# Mutational analysis of a minibinder against a bacterial WHG domain-containing protein

The target was a bacterial WHG domain-containing protein.

Target sequence: MASASGLSTMVVYSHFGGIPELIRAVVDHGFAELDRAFARVPVTEDPVADLCAQSLTCRRVACENPHLYDLMFGLSTRATYRPISDSAARLSGRSPAFRGAYAHVAEACARLVNSGRVRPEDPEVVAAQLWSFVHGYISLELADHFVDFDDSVTQVLLPMGVNLVVGMGDELDRARASHEAGARLYDSIWPS

Starting binder sequence: SLEEILKMLREYRKENDKDLQEFFEEDDETGEYGLTDEEKKEMIEESKEFFDSVEELFIKIINS

Here is the predicted structure of the unmutated complex.
Amino acid sequence: MASASGLSTMVVYSHFGGIPELIRAVVDHGFAELDRAFARVPVTEDPVADLCAQSLTCRRVACENPHLYDLMFGLSTRATYRPISDSAARLSGRSPAFRGAYAHVAEACARLVNSGRVRPEDPEVVAAQLWSFVHGYISLELADHFVDFDDSVTQVLLPMGVNLVVGMGDELDRARASHEAGARLYDSIWPS
Amino acid sequence: SLEEILKMLREYRKENDKDLQEFFEEDDETGEYGLTDEEKKEMIEESKEFFDSVEELFIKIINS
Repeated sequence: MASASGLSTMVVYSHFGGIPELIRAVVDHGFAELDRAFARVPVTEDPVADLCAQSLTCRRVACENPHLYDLMFGLSTRATYRPISDSAARLSGRSPAFRGAYAHVAEACARLVNSGRVRPEDPEVVAAQLWSFVHGYISLELADHFVDFDDSVTQVLLPMGVNLVVGMGDELDRARASHEAGARLYDSIWPS
Repeated sequence: SLEEILKMLREYRKENDKDLQEFFEEDDETGEYGLTDEEKKEMIEESKEFFDSVEELFIKIINS
């Protein structure tokens, strides 16, 4: 005899095939918005400044819609809305919307590595490290972990970006100047 | 649009509620599972909690 919980899951499953697709559509909307925001960051001769502007842009998108950001990057809704095919999926690809947004960061990281400012590294590894650091910062900021700082962007996010690229081989004064230039680039894209 | 997705979610919820009620009526006639009133209430509450949480999330995203 089946349990009531098992039977409810079976009935919901007969129509449930649409719910994961609706959640994925919302997530894809979020990555399309991020892609469009990143597209406004120009390619300059300073890839560290470009990456800094991208980091600030990502933060802006997240702050404008924290609930959408949490759905895109959080784990709590994944446990609730597991896609039917993902646990058995043989395809390892991310959605086209995700790949579109991520490509901006990956391309800037390739320019950083090719510039010789940092040690020769796999640009995909560099991008993964920067992606991890920026989203870790944003997640903590949105959860109010930094409310005791006067300005967590200038006290935490930007100095951590400097430390990371210096750790990869960049020169400290140059990395600081590039982050200042990146902040000015960001302000020129979103005045006010 | 996100509003269209929320509308689709609400339509999907209506269909799910209808199917759950038809399932209870069919079991009442056949006795296949022998669902008690308490088991039916539990299944209804689980469905309600799931859809309420998803609708609340979509509404928060839309209203941000």

All structures and effects on binding described here were predicted by computation, and none was measured in the laboratory.

## 1. Y12D

Y12, in the binder's first helix, lay against target G18 and I19 and was replaced by aspartate. The variant ranked worse than the starting sequence, which remained the working design. It could not be placed on the target with confidence. In this background, a short, charged side chain apparently did not make up for the surface covered by the ring.

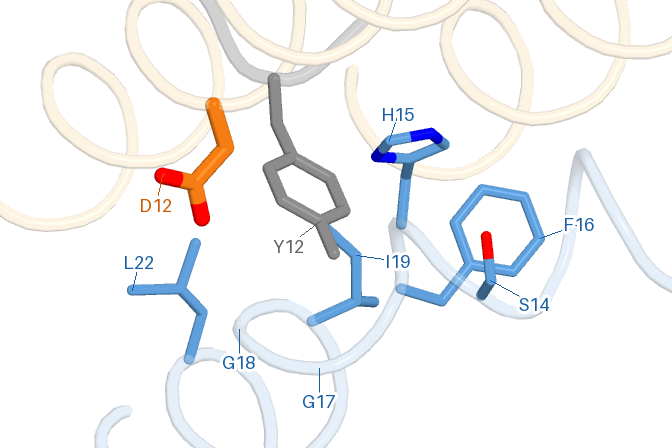
Binder mutation Y12D, with the old side chain in gray, the new one in orange and target residues, including H15, G18 and I19, in blue. These views use one predicted model apiece and draw its polar contacts as dashes; some don't hold up in repeat predictions, and the text doesn't count them.

## 2. F58M

In the binder's second helix, F58 contacted target L22, I23 and V26. Changing it to methionine was predicted to be harmful, and the mutation was dropped. No reliable binding geometry emerged. Since methionine is also nonpolar, the result suggested that this hydrophobic patch was better matched by a broad, rigid ring than by a flexible chain.

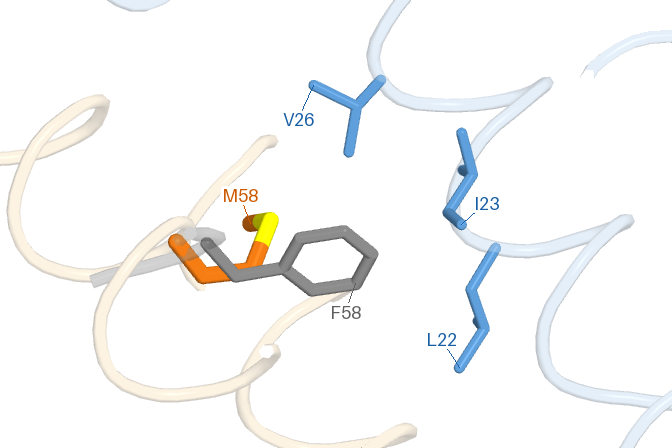
Binder mutation F58M with target L22, I23 and V26.

## 3. F51Y and S64N

Two binder residues changed together: F51, which grazed target I19, and the terminal S64, which touched and hydrogen-bonded to target N65. The calculation favored the pair, and both entered the working design.

Binder Y51 made only marginal contact with target H15 and I19. Binder N64 stayed against target N65 but now hydrogen-bonded to the backbone of target E64. The longer amide may have reached a better partner, although the contributions of the two mutations were not separated.

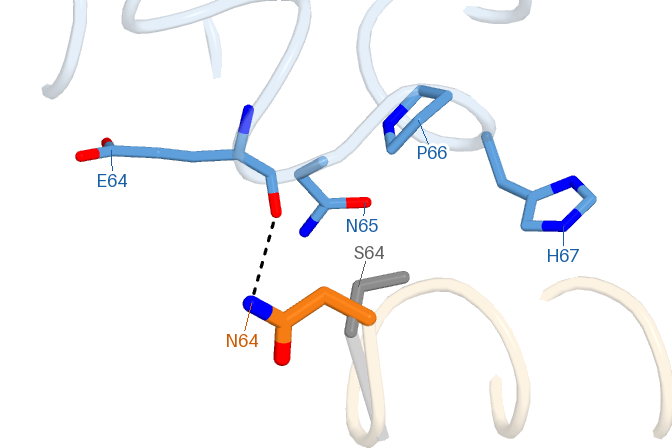
Binder mutation S64N with target E64, N65, P66 and H67.

## 4. L9M and I61N

This variant altered binder L9, which touched target L22, and binder I61, which contacted target V26, H67 and L68 and shared a backbone hydrogen bond with target N65. It ranked far worse and was discarded. The modelled complex was too uncertain to assign new contacts. Placing a polar amide among largely nonpolar neighbors was a plausible cause, but L9M could also have contributed.

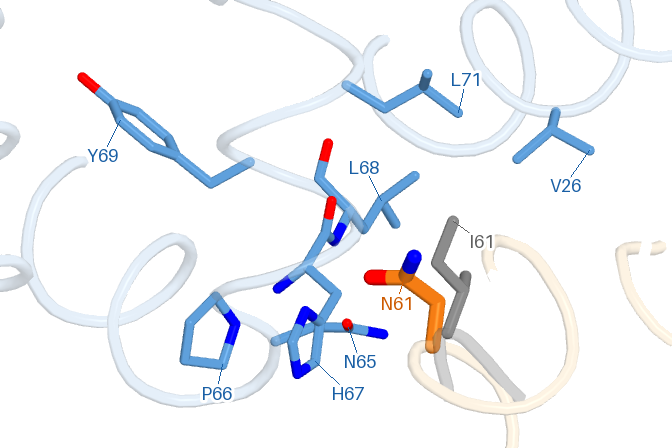
Binder mutation I61N, overlaid on the earlier design's pose, with target V26, N65, H67 and L68.

## 5. F58S

Serine replaced binder F58, whose ring covered target L22, I23 and V26. The modelled interaction became much weaker, so phenylalanine was retained. The variant had no dependable placement. A small hydroxyl side chain would leave these aliphatic residues uncovered, and together with F58M, this pointed to a need for a large hydrophobic surface here.

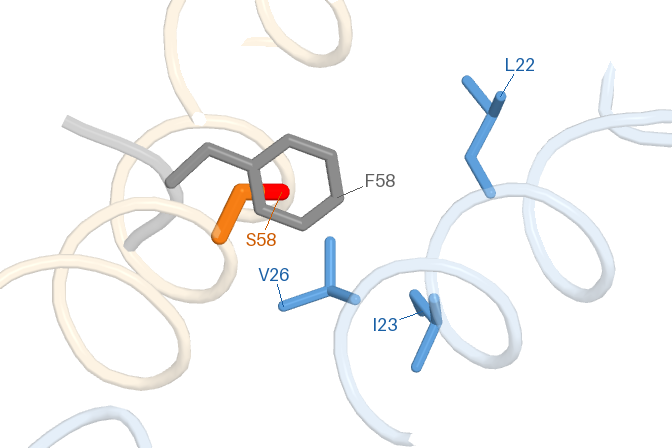
Binder mutation F58S, overlaid on the earlier design's pose, with target L22, I23 and V26.

## 6. M8F and L9V

The adjacent binder residues M8 and L9, both resting on target L22, became phenylalanine and valine. The combination was predicted to diminish binding greatly and was not kept. Its position on the target was unresolved. A rigid ring next to a shorter, β-branched residue may have fitted poorly around target L22, and valine is less suited to helices than leucine. Neither mutation could be blamed individually.

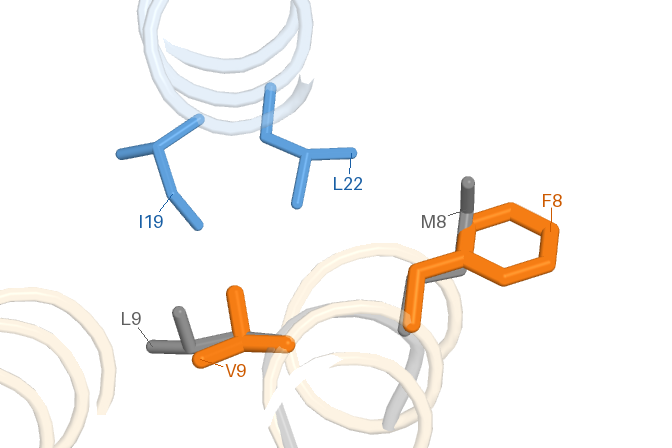
Binder mutations M8F and L9V with target I19 and L22.

## 7. L2G

Near the binder's N terminus, L2 contacted target V26 and H29. Its replacement by glycine was strongly disfavored by the calculation, and leucine stayed. No trustworthy complex was obtained. Glycine removes the side chain and tends to fray helices, so both lost packing and a looser helix end were possible explanations.

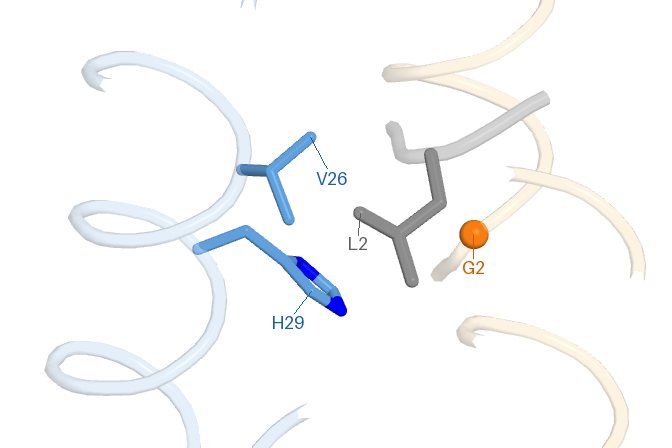
Binder mutation L2G with target V26 and H29.

## 8. Y12D

Y12D was introduced into the working design carrying F51Y and S64N, where binder Y12 touched target G18, I19 and L22. This variant ranked far worse and was set aside. The model gave aspartate no well-defined contacts. With the surrounding binder residues as they were, the nonpolar contacts of tyrosine presumably outweighed anything a carboxylate could offer.

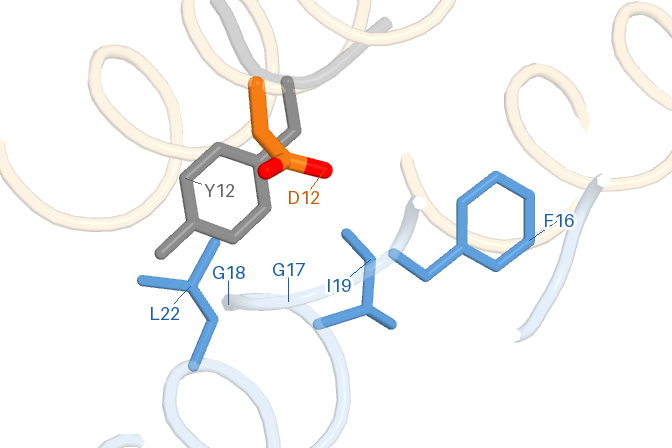
Binder mutation Y12D with target F16, G18, I19 and L22.

## 9. F50E

Binder F50, in the second helix, sat against target F16 and I19 and was changed to glutamate. The mutation was predicted to boost binding and joined the working design.

Binder E50 kept the contact with target I19 but not that with F16. Binder Y51 and V54 now also closed around target I19, while binder F23 left target L7. Removing the bulky ring may have let the helix settle more closely on I19, with the methylene groups of glutamate preserving some nonpolar contact.

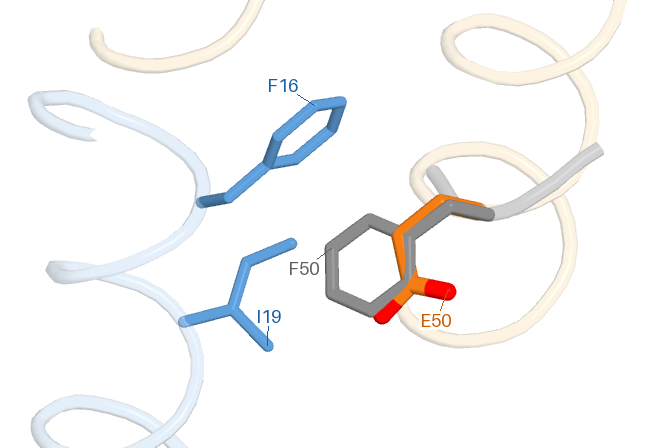
Binder mutation F50E with target F16 and I19.

## 10. Y12D

Y12D was next made in the design containing E50, in which binder Y12 touched target G18 and L22. Here the modelled interaction became stronger, and the mutation was carried forward.

Binder D12 retained both contacts and added hydrogen bonds to target H15 and the backbone of target G18. The binder shifted, so that its N16 hydrogen-bonded to target Y13 and its F23 lay against the same residue, while its M43 lost target S8.

Target G18 lies just before a helix, where exposed backbone NH groups often suit a carboxylate. Because this background differed from that of variant 8 only by F50E, that mutation probably made the new arrangement accessible.

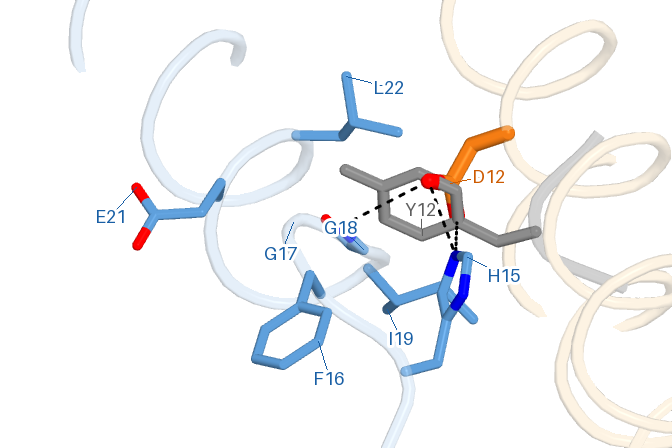
Binder mutation Y12D with target H15, G17, G18 and L22.

## 11. Y51L

Leucine was substituted for binder Y51, a neighbor of target I19. The change was predicted to be very harmful, and tyrosine was kept. Binder L51 contacted target F16 instead, and the binder moved. Its D12 lost the hydrogen bonds to target H15 and G18, while new contacts formed with target S8, V11 and F16. The aromatic ring may have helped to set the orientation of both binder helices.

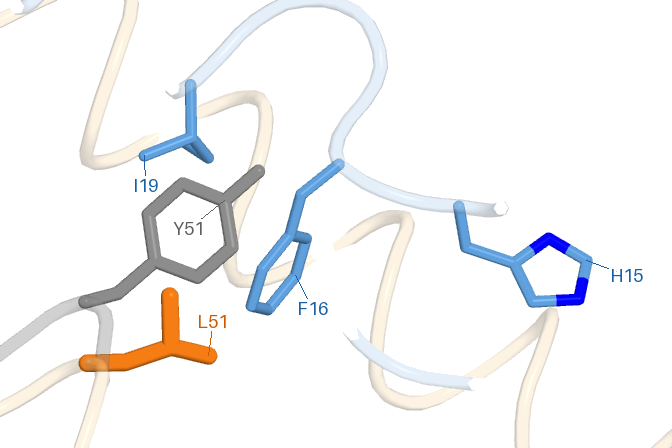
Binder mutation Y51L with target H15, F16 and I19.

## 12. E50V

Binder E50, which touched target I19, was changed to valine. The variant ranked worse and was not adopted. Binder V50 met target F16 in place of I19. Although binder I61 gained a contact with target V26, binder D12 lost its hydrogen bond to target H15 and its packing against G18 and L22. Like the original phenylalanine, valine may have drawn this position toward target F16 at the expense of the fit elsewhere.

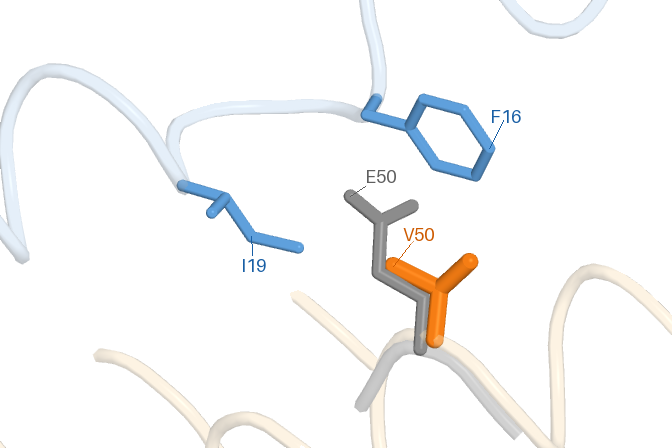
Binder mutation E50V with target F16 and I19.

## 13. L2Q and E15H

Both mutations fell in the binder's first helix, where L2 contacted target V26 and H29, and E15 lay against target H15. The calculation disfavored the pair, and neither was retained.

Neither new side chain held a consistent contact. Binder D19 gained target F16, but binder I5 lost target A25, and hydrogen bonds to target H15 and Y13 disappeared. As with L2G, the result was compatible with a need for a nonpolar residue at binder position 2, although E15H may have shared responsibility.

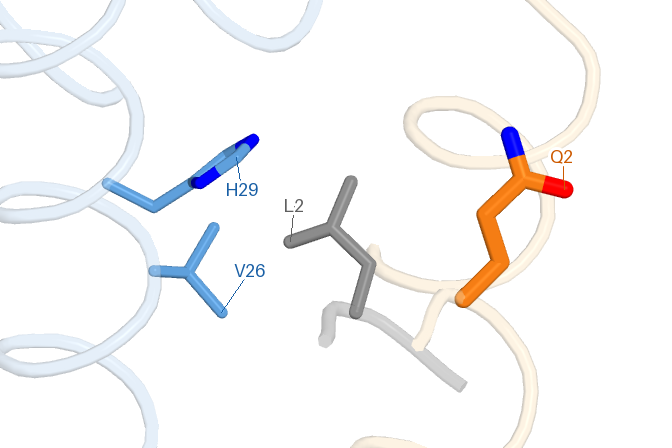
Binder mutation L2Q with target V26 and H29.

## 14. E45Q

E45, in the binder's second helix, had no persistent contact with the target. Converting it to glutamine was predicted to be harmless but brought no gain, so the working design was unchanged. Binder Q45 likewise stayed off the interface, and the only loss was the contact of binder D12 with target L22. The charge at this position seemed to matter little.

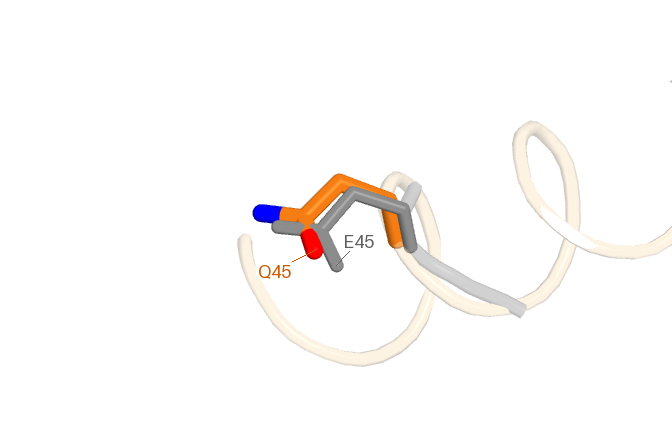
Binder mutation E45Q, with no target residue near enough to be shown.

## 15. L9M and Y33Q

L9M altered a binder residue touching target L22, and Y33Q a residue in the binder's connecting loop that touched target V12. Together they weakened the modelled interaction and were rejected.

Binder M9 still reached target L22, whereas binder Q33 met target L7. The binder was displaced, with its I5 losing target L22 and its D12 losing the hydrogen bonds to target H15 and G18. This rearrangement may have accounted for the decline, but either mutation could have caused it.

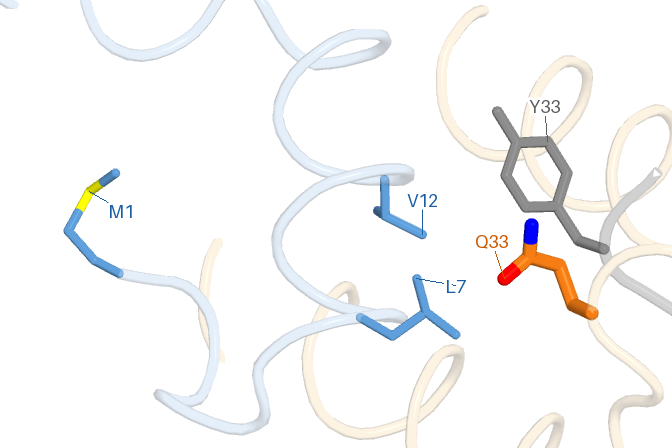
Binder mutation Y33Q with target M1, L7 and V12.

## 16. S47V

Valine replaced binder S47, a second-helix residue without a stable partner on the target. The variant ranked about the same, and serine remained. Binder V47 reached target H15 and F16, and in a shifted arrangement binder N16, L20 and F23 gathered around target H15. Meanwhile, binder D12 lost its hydrogen bond to that histidine, and binder N16 its backbone hydrogen bond to target Y13. The gains and losses appeared to cancel, suggesting that neither bond was indispensable.

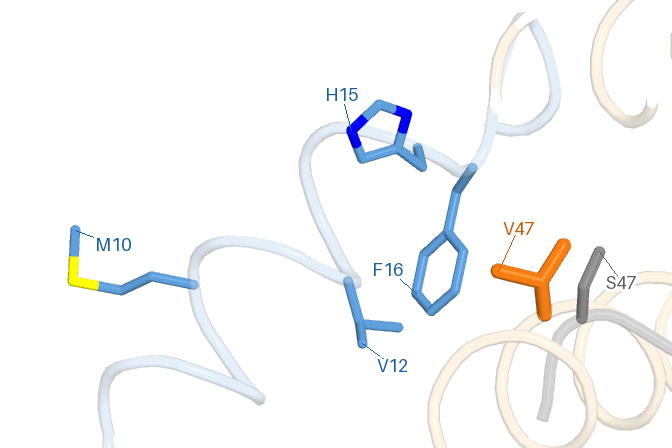
Binder mutation S47V with target M10, V12, H15 and F16.

## 17. L9F

Binder L9, in contact with target L22, was enlarged to phenylalanine. Binding was predicted to diminish, so leucine was kept. The ring still touched target L22 and binder I61 gained target V26, but binder I5 lost its own contact with L22. The larger side chain may have crowded this neighbor, one helical turn away, off their shared partner.

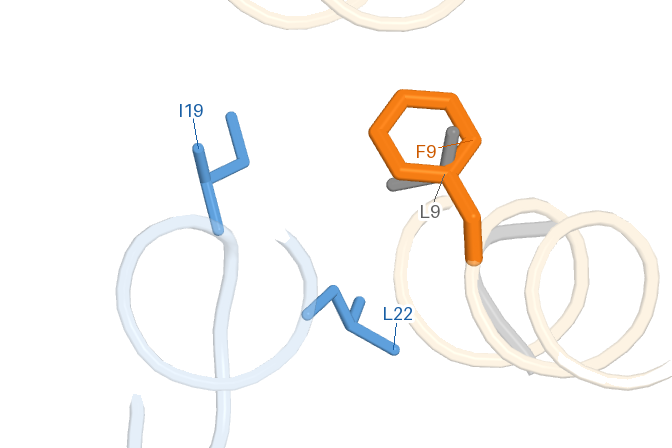
Binder mutation L9F with target I19 and L22.

## Final design and predicted preferences of the target

The best design was variant 10, which carried Y12D, F50E, F51Y and S64N. It ranked far better than the starting binder, and its interface was modelled with confidence.

Final binder sequence: SLEEILKMLREDRKENDKDLQEFFEEDDETGEYGLTDEEKKEMIEESKEEYDSVEELFIKIINN

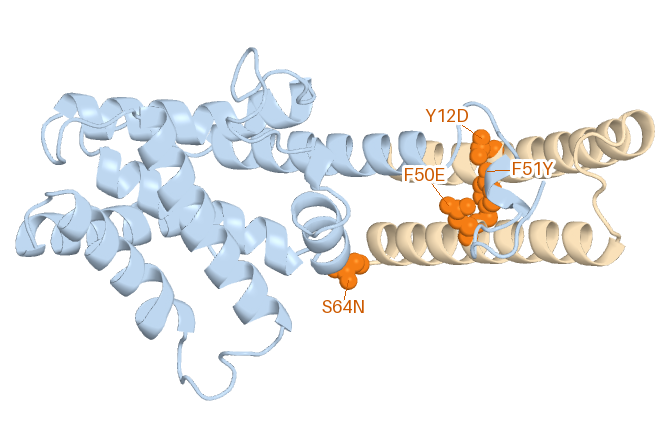
The final complex, with the target in pale blue, the binder in pale orange and the side chains introduced by Y12D, F50E, F51Y and S64N as orange spheres.

The predictions favored hydrophobic coverage of the target helix bearing L22, I23 and V26, supplied by binder L2, I5, M8, L9 and F58, with binder I61 extending to target H67 and L68. Single mutations supported leucine over glycine at position 2, leucine over phenylalanine at 9, and phenylalanine over methionine or serine at 58. Support for M8 and I61 came only from paired mutations, and I5 was not varied.

Around target I19, the calculation preferred glutamate to phenylalanine or valine at binder position 50, and tyrosine to leucine at 51. Polar binder residues met the target's loops: D12 at H15 and G18, N16 at Y13, D19 at H15, and N64 at the backbone of E64. Binder D12 was favored only once E50 was present, and N64 was assessed only together with Y51.

The changes to avoid, according to the predictions, were small or polar residues in the hydrophobic cluster, an aromatic ring at binder position 9, a nonpolar residue at 50 and loss of the ring at 51.